Designing a minibinder against FlgN

A lone tryptophan marks one end of the largely helical site studied here on FlgN, a flagella synthesis protein from Oxalobacteraceae. The structures and binding effects described below may be plausible, but all are computed and none is measured.

Target sequence: MNHAVNGAPDDGARQIAAMTRQDAMRVLLAGIADDLRAYPALQELLEQQFQAAVRHQAAPLGQAAEAIAALVDTLQARRAQRVALAQRLLGPTANMAQAFALLKNAAREKIESDWKTLETMVVECKRLGKRNSDLLLEQHTIMQRVLHGEDQLYAPA

Starting binder sequence: KKEKDDDDDEEREKRKDKERERERAKKKRRDLRALLKELVAILKKIEEIKDSGNDKKLLELYQQFLPLLGAFQKILLDMLWEWI

Computed backbone of the complex, before any changes:
Amino acid sequence: MNHAVNGAPDDGARQIAAMTRQDAMRVLLAGIADDLRAYPALQELLEQQFQAAVRHQAAPLGQAAEAIAALVDTLQARRAQRVALAQRLLGPTANMAQAFALLKNAAREKIESDWKTLETMVVECKRLGKRNSDLLLEQHTIMQRVLHGEDQLYAPA
Amino acid sequence: KKEKDDDDDEEREKRKDKERERERAKKKRRDLRALLKELVAILKKIEEIKDSGNDKKLLELYQQFLPLLGAFQKILLDMLWEWI
Repeated sequence: MNHAVNGAPDDGARQIAAMTRQDAMRVLLAGIADDLRAYPALQELLEQQFQAAVRHQAAPLGQAAEAIAALVDTLQARRAQRVALAQRLLGPTANMAQAFALLKNAAREKIESDWKTLETMVVECKRLGKRNSDLLLEQHTIMQRVLHGEDQLYAPA
Repeated sequence: KKEKDDDDDEEREKRKDKERERERAKKKRRDLRALLKELVAILKKIEEIKDSGNDKKLLELYQQFLPLLGAFQKILLDMLWEWI
């Protein structure tokens, strides 16, 4: 009988719909500030993952994976919130540039600069993530050959 | 009234699109958590035998660990790609 739809995502949407426009903007700006701190932390975790992979250290790799998963969950939730806040302010086709244009003077310049910085951080985290994926694949390939490599252990010229 | 029905259809399609996006995000989170659970299980096996001198088994466990970590990374990259 309890097949009721889980209301948790809709509860967030209802909270946002009930906000004043000033409160919605304040929460949106605070979330961007939070992400400005979170992406450097993700970058550092990705560097830790790389170093652990280079050194074949399984336990540090697992610790980094745990921390990365938790941080990515947080970033995804904030992305969903950011999109909903922009839509609350400007409707379903809102984009971030339009949301920032609601601000005046120095506040607009600050958040536009912060947003560009965030975009750079995201690109860098993607680059580091791909670097790490490539290393893991390479290590897997090499170790597969070592474990099953009776067929080509010699290479006469 | 007919125009009202067309607006309701458009609203319904927007609601369906939002629902699909939520379900994709939930699936990625579930997959990420499932892979992490498997990674932890292999780490426990590695810890149990790390001092045993069974170097071949340690390499085999690490070989099983790496592709799971690679799959974890793939989901991560997909999630970051959708940032904007």

The 84-residue binder meets the target through two helices and a short tail. Its second helix runs from the target's L147 toward that tryptophan, W115, while its first lies beside the target's A65, A69 and D73. Every swap is made in the binder, and each variant is compared with the working design, meaning the best one so far.

Problem. L32E/L59W/I84Y alters the first helix, the second helix and the tail. How does it compare with the starting design?

Solution. This variant is expected to be a weaker binder. The binder's L32 rests against the target's A69, whereas glutamate brings a negative charge near the target's D73, and the salt bridge from binder R33 to D73 disappears. W59 keeps the target's L147 and adds M143, but Y84 only grazes the target's W115 and E119, which isoleucine sits against. Charge repulsion and a poorer tail fit are both plausible causes, and this variant cannot separate them.

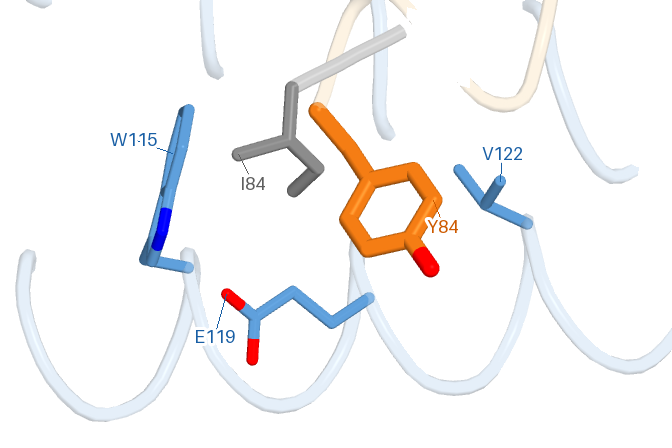
I84Y beside W115, E119 and V122, with the old side chain in gray, the new one in orange and the target's residues in blue. In every panel, a dashed line is a polar contact in that particular model; the text follows the consensus of the predictions, so the two can differ.

Problem. What does L77P, in the second helix, do to predicted binding?

Solution. It is sharply reduced. Leucine lies across the target's K126, G129 and K130, but the proline variant cannot be placed reliably on the target. Proline lacks the backbone NH needed for helical hydrogen bonding, so it probably distorts the helix as well as removing a nonpolar contact.

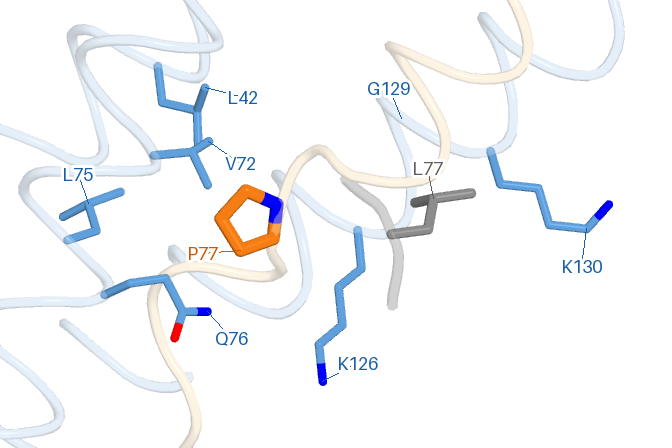
L77P laid onto the earlier design's pose, near the target's K126, G129 and K130.

Problem. F65Y adds a hydroxyl to a ring on the second helix. Does the prediction change?

Solution. The swap is predicted to be neutral. Either ring leans on the target's L61, and the hydroxyl finds no hydrogen-bond partner on the target. Elsewhere, the binder's Y62 loses L61 while a few other contacts form. The ring seems to do the same job in both forms, and F65 stays.

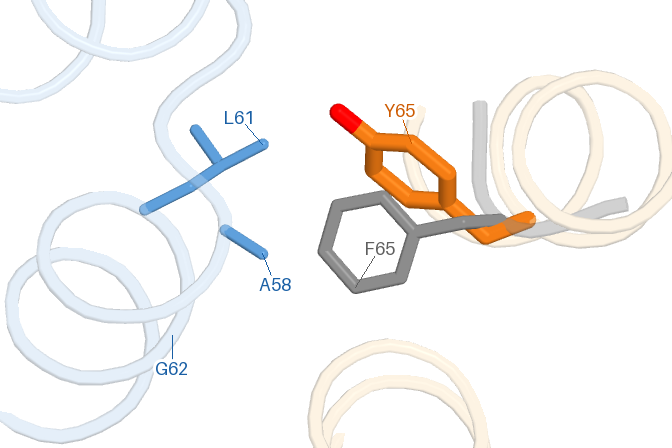
F65Y with the target's A58, L61 and G62.

Problem. F72V shrinks a side chain midway along the second helix. What follows?

Solution. Predicted binding is essentially unchanged. Phenylalanine covers the target's A65, I68 and A69, while valine makes no lasting contact, and the salt bridge between binder R33 and target D73 also goes. The contacts do not explain why these losses cost so little. The working design keeps F72.

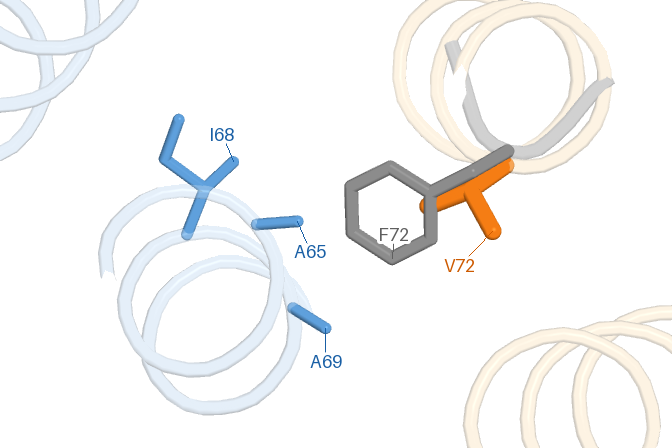
F72V with the target's A65, I68 and A69.

Problem. How does L36E, in the first helix, fare?

Solution. It scores below the working design. Leucine sits against the target's A65 and E66. Glutamate still reaches E66 but loses A65, and it sets one negative charge beside another. Repulsion and the lost nonpolar contact probably both contribute.

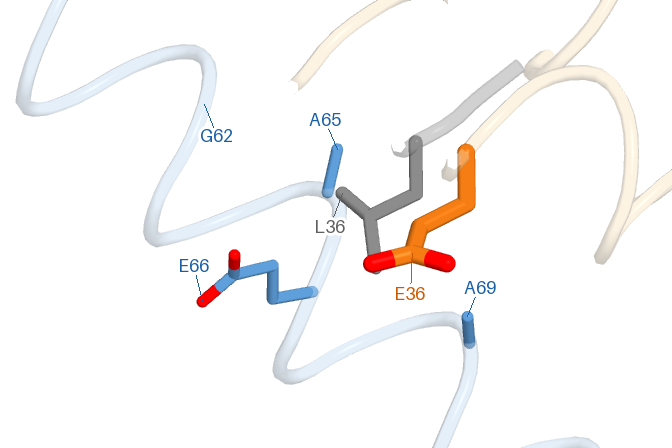
L36E with the target's G62, A65, E66 and A69.

Problem. W81G removes a whole side chain near the end of the second helix. What is its effect?

Solution. The swap is predicted to be beneficial. Tryptophan lies against the target's K126, which glycine hardly reaches. The binder's W83 gains contact with the target's R79, while binder L76 loses target V72, and backbone hydrogen bonds to the target's Q76 and R79 vanish. These contacts offer no clear explanation, though a flexible glycine may let the helix end settle differently. W81G enters the working design.

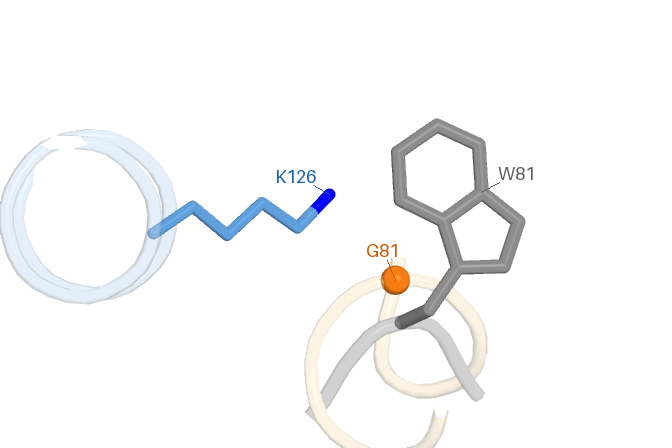
W81G beside the target's K126.

Problem. How does M79S, two positions earlier, compare with the working design?

Solution. It is expected to be a much weaker binder. Methionine reaches the target's V72 and Q76, but small, polar serine keeps hold of neither. Binder L76 regains V72, yet binder L32 loses the target's A69 and binder F72 loses I68. The long, nonpolar side chain may therefore help seat both helices.

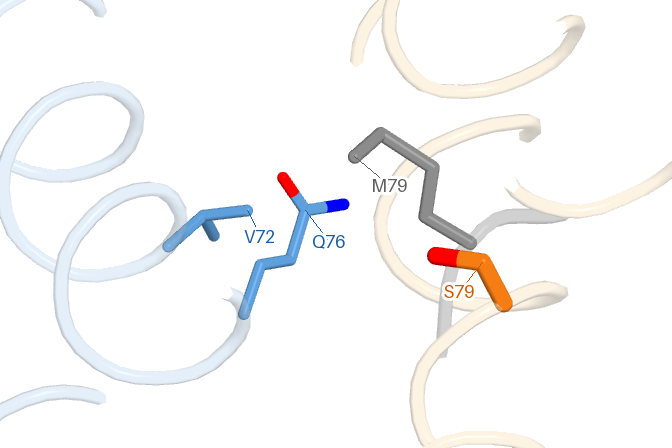
M79S with the target's V72 and Q76.

Problem. L69W enlarges a nonpolar residue on the second helix. What is predicted?

Solution. The swap is predicted to be deleterious. Tryptophan keeps leucine's contacts with the target's L61 and L136 and adds Q49. However, the binder's Y62 comes away from the target's H56, A58 and L61. The bulky ring probably shifts the helix, giving up more fit nearby than it gains locally.

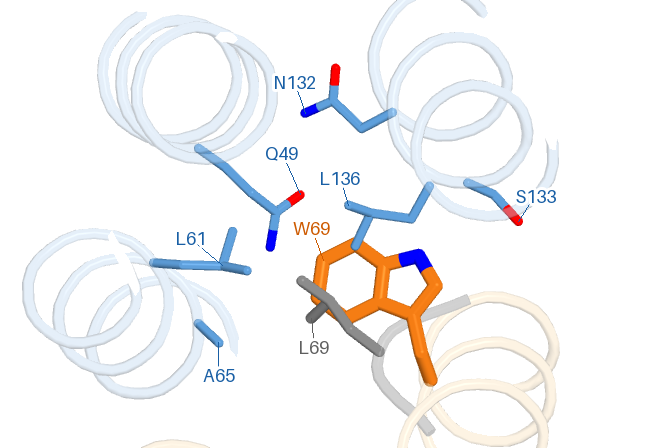
L69W among the target's Q49, L61, A65 and L136.

Problem. What happens with E23Y, in the first helix?

Solution. Predicted binding stays about the same. Neither glutamate nor tyrosine makes a persistent contact with the target, which probably explains why such different chemistry matters so little. The swap is not kept.

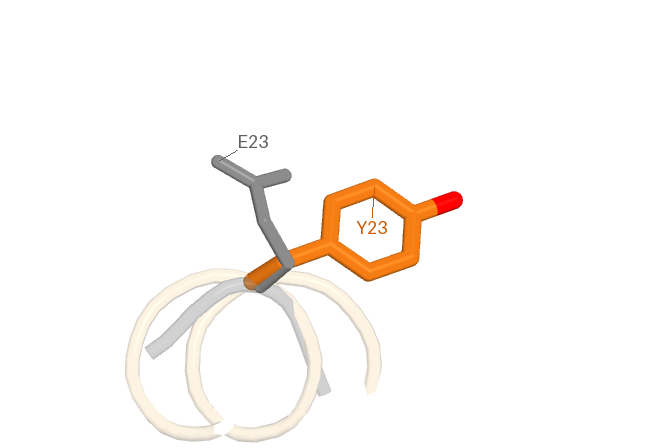
E23Y with the old binder laid onto the new pose and no target residue close enough to draw.

Problem. E19H/Y62K/Q73T combines one swap in the first helix with two in the second. How does it rank?

Solution. It scores far below the working design. Position 19 stays clear of the target either way. The binder's Y62 nestles among the target's H56, A58, L61 and M143, of which lysine retains only M143. T73 preserves glutamine's hydrogen bond to the target's Q49 and still touches G129 and S133, but no longer bonds to the G129 backbone. Replacing a well-surrounded ring with a charged chain is a likely cause, although no variant tests it alone.

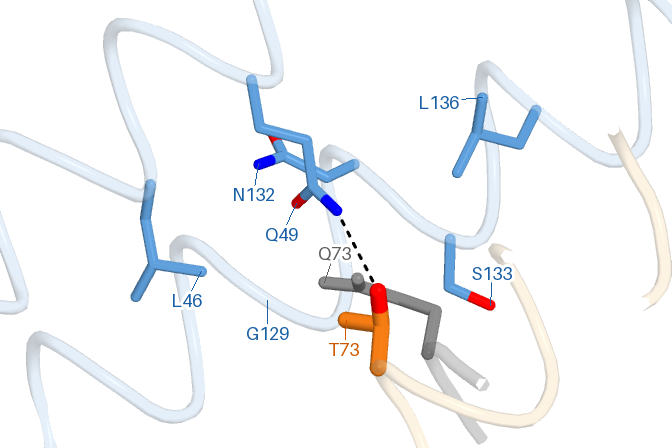
Q73T with the target's Q49, G129 and S133.

Problem. What is the effect of L80Q, late in the second helix?

Solution. Predicted binding is greatly reduced. Leucine fits against the target's L42, C125 and K126, whereas the glutamine variant yields no dependable bound arrangement. The two side chains are similar in size, which suggests that this largely nonpolar spot accepts a polar amide poorly.

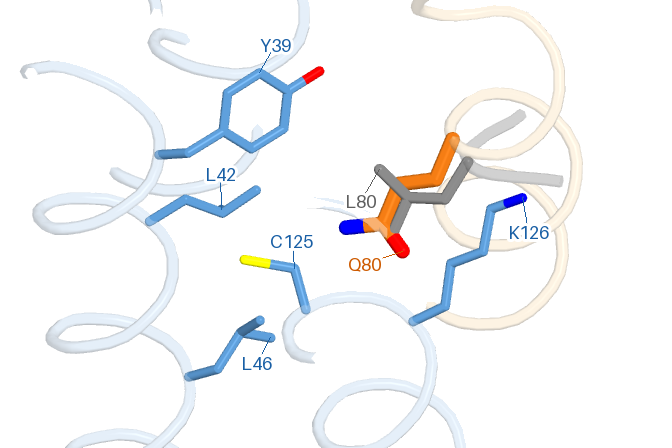
L80Q with the target's Y39, L42, C125 and K126.

Problem. And what of L80I at the same position?

Solution. This variant is expected to be a stronger binder. Isoleucine keeps the target's C125 and K126, though it loses L42. Backbone hydrogen bonds appear from binder E82 to target R79 and from binder W83 to target R82. Isoleucine preserves the nonpolar character that glutamine lacks, and its different branching may position the helix end better. L80I joins W81G in the working design.

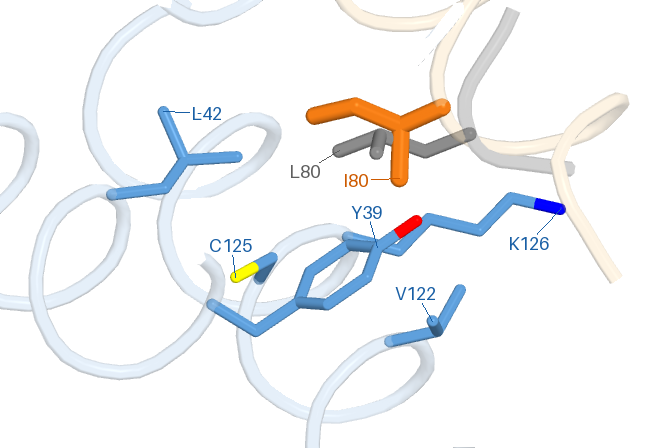
L80I with the target's L42, V122, C125 and K126.

Problem. P67L/Q73N/E82L makes three swaps along the second helix. What is their joint effect?

Solution. Predicted binding is improved. Binder L67 touches the target's H140, as proline does, and L82 maintains the backbone hydrogen bond to the target's R79. N73 still bonds to the target's Q49 but gives up G129 and S133. Elsewhere, binder I80 gains target L42, while binder Q63 loses its hydrogen bond to H140 and binder L77 loses K130. Removing a proline may steady the helix, and removing a charge may suit the helix end, but no single swap can be credited. All three are carried forward.

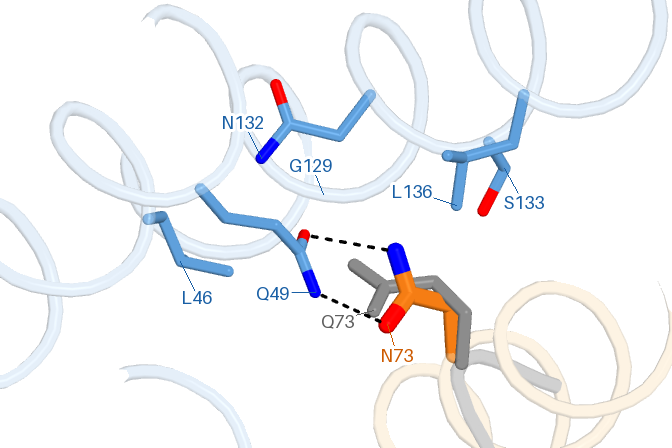
Q73N with the target's Q49, G129 and S133.

Problem. L32D/L39I/L77Y alters both helices. How does it compare?

Solution. The combination is predicted to be strongly deleterious. The binder's L32 now rests on the target's A69 and V72, and aspartate loses both. I39 gives up leucine's faint contact with the target's A65. Y77 keeps the target's K126 and G129, adds K130 and forms a backbone hydrogen bond to K126, but binder M79 loses target V72 and binder I84 loses W115. An acid at position 32 is suspect, as it is in L32E/L59W/I84Y, although neither variant isolates it.

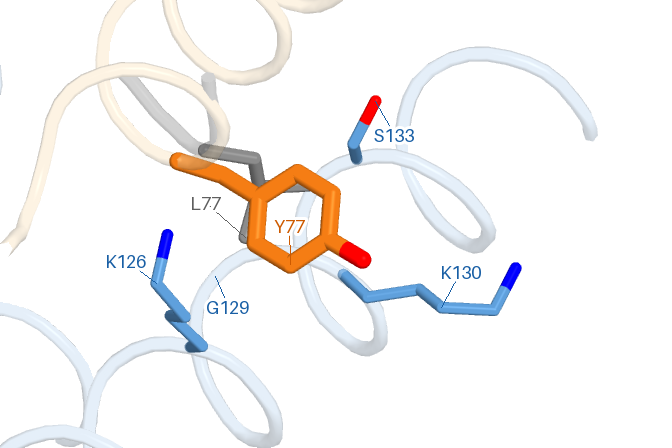
L77Y with the target's K126, G129, K130 and S133.

Problem. G70V adds a side chain in the second helix. What does it do?

Solution. The variant scores about level with the working design. Glycine only brushes the target's L136, while valine sits against both L136 and L137. The extra contact brings no clear predicted gain, perhaps because valine is itself a modest helix former. G70 stays.

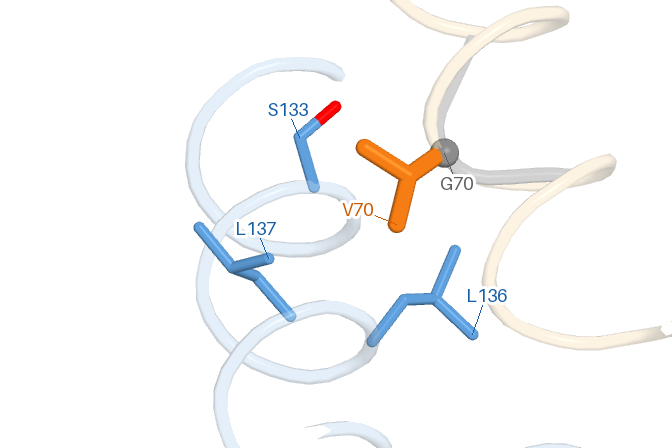
G70V with the target's S133, L136 and L137.

The best design overall carries P67L/Q73N/L80I/W81G/E82L. It scores far above the starting design, and its interface is predicted with confidence.

Final binder sequence: KKEKDDDDDEEREKRKDKERERERAKKKRRDLRALLKELVAILKKIEEIKDSGNDKKLLELYQQFLLLLGAFNKILLDMIGLWI

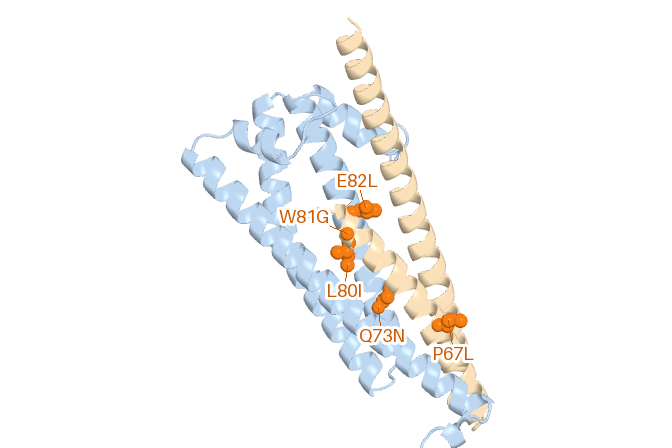
The whole final complex, with the target in pale blue, the binder in pale orange and the side chains that differ from the start as orange spheres.

Against FlgN, the predictions favor an unbroken second helix with a mostly nonpolar face. Binder position 80 needs a branched hydrocarbon against the target's C125 and K126, with isoleucine preferred to leucine. Position 79 suits a long nonpolar chain reaching the target's V72, and position 69 suits leucine between the target's L61 and L136. The favored designs also keep L77 along the target's K126 and G129, Y62 among its H56, A58, L61 and M143, and I84 against its W115. An amide at binder position 73 bonds to the target's Q49. On the first helix, L32 and L36 cover the target's A69 and A65, while R29 and R33 pair with its D73.

The predictions disfavor proline at binder position 77, polar replacements at 79 and 80, tryptophan's bulk at 69, and acids near the target's E66 and probably D73. Positions 23, 65, 70 and 72 tolerate the swaps tried, and position 81 fares better as glycine than as tryptophan, so adding contact does not by itself improve predicted binding.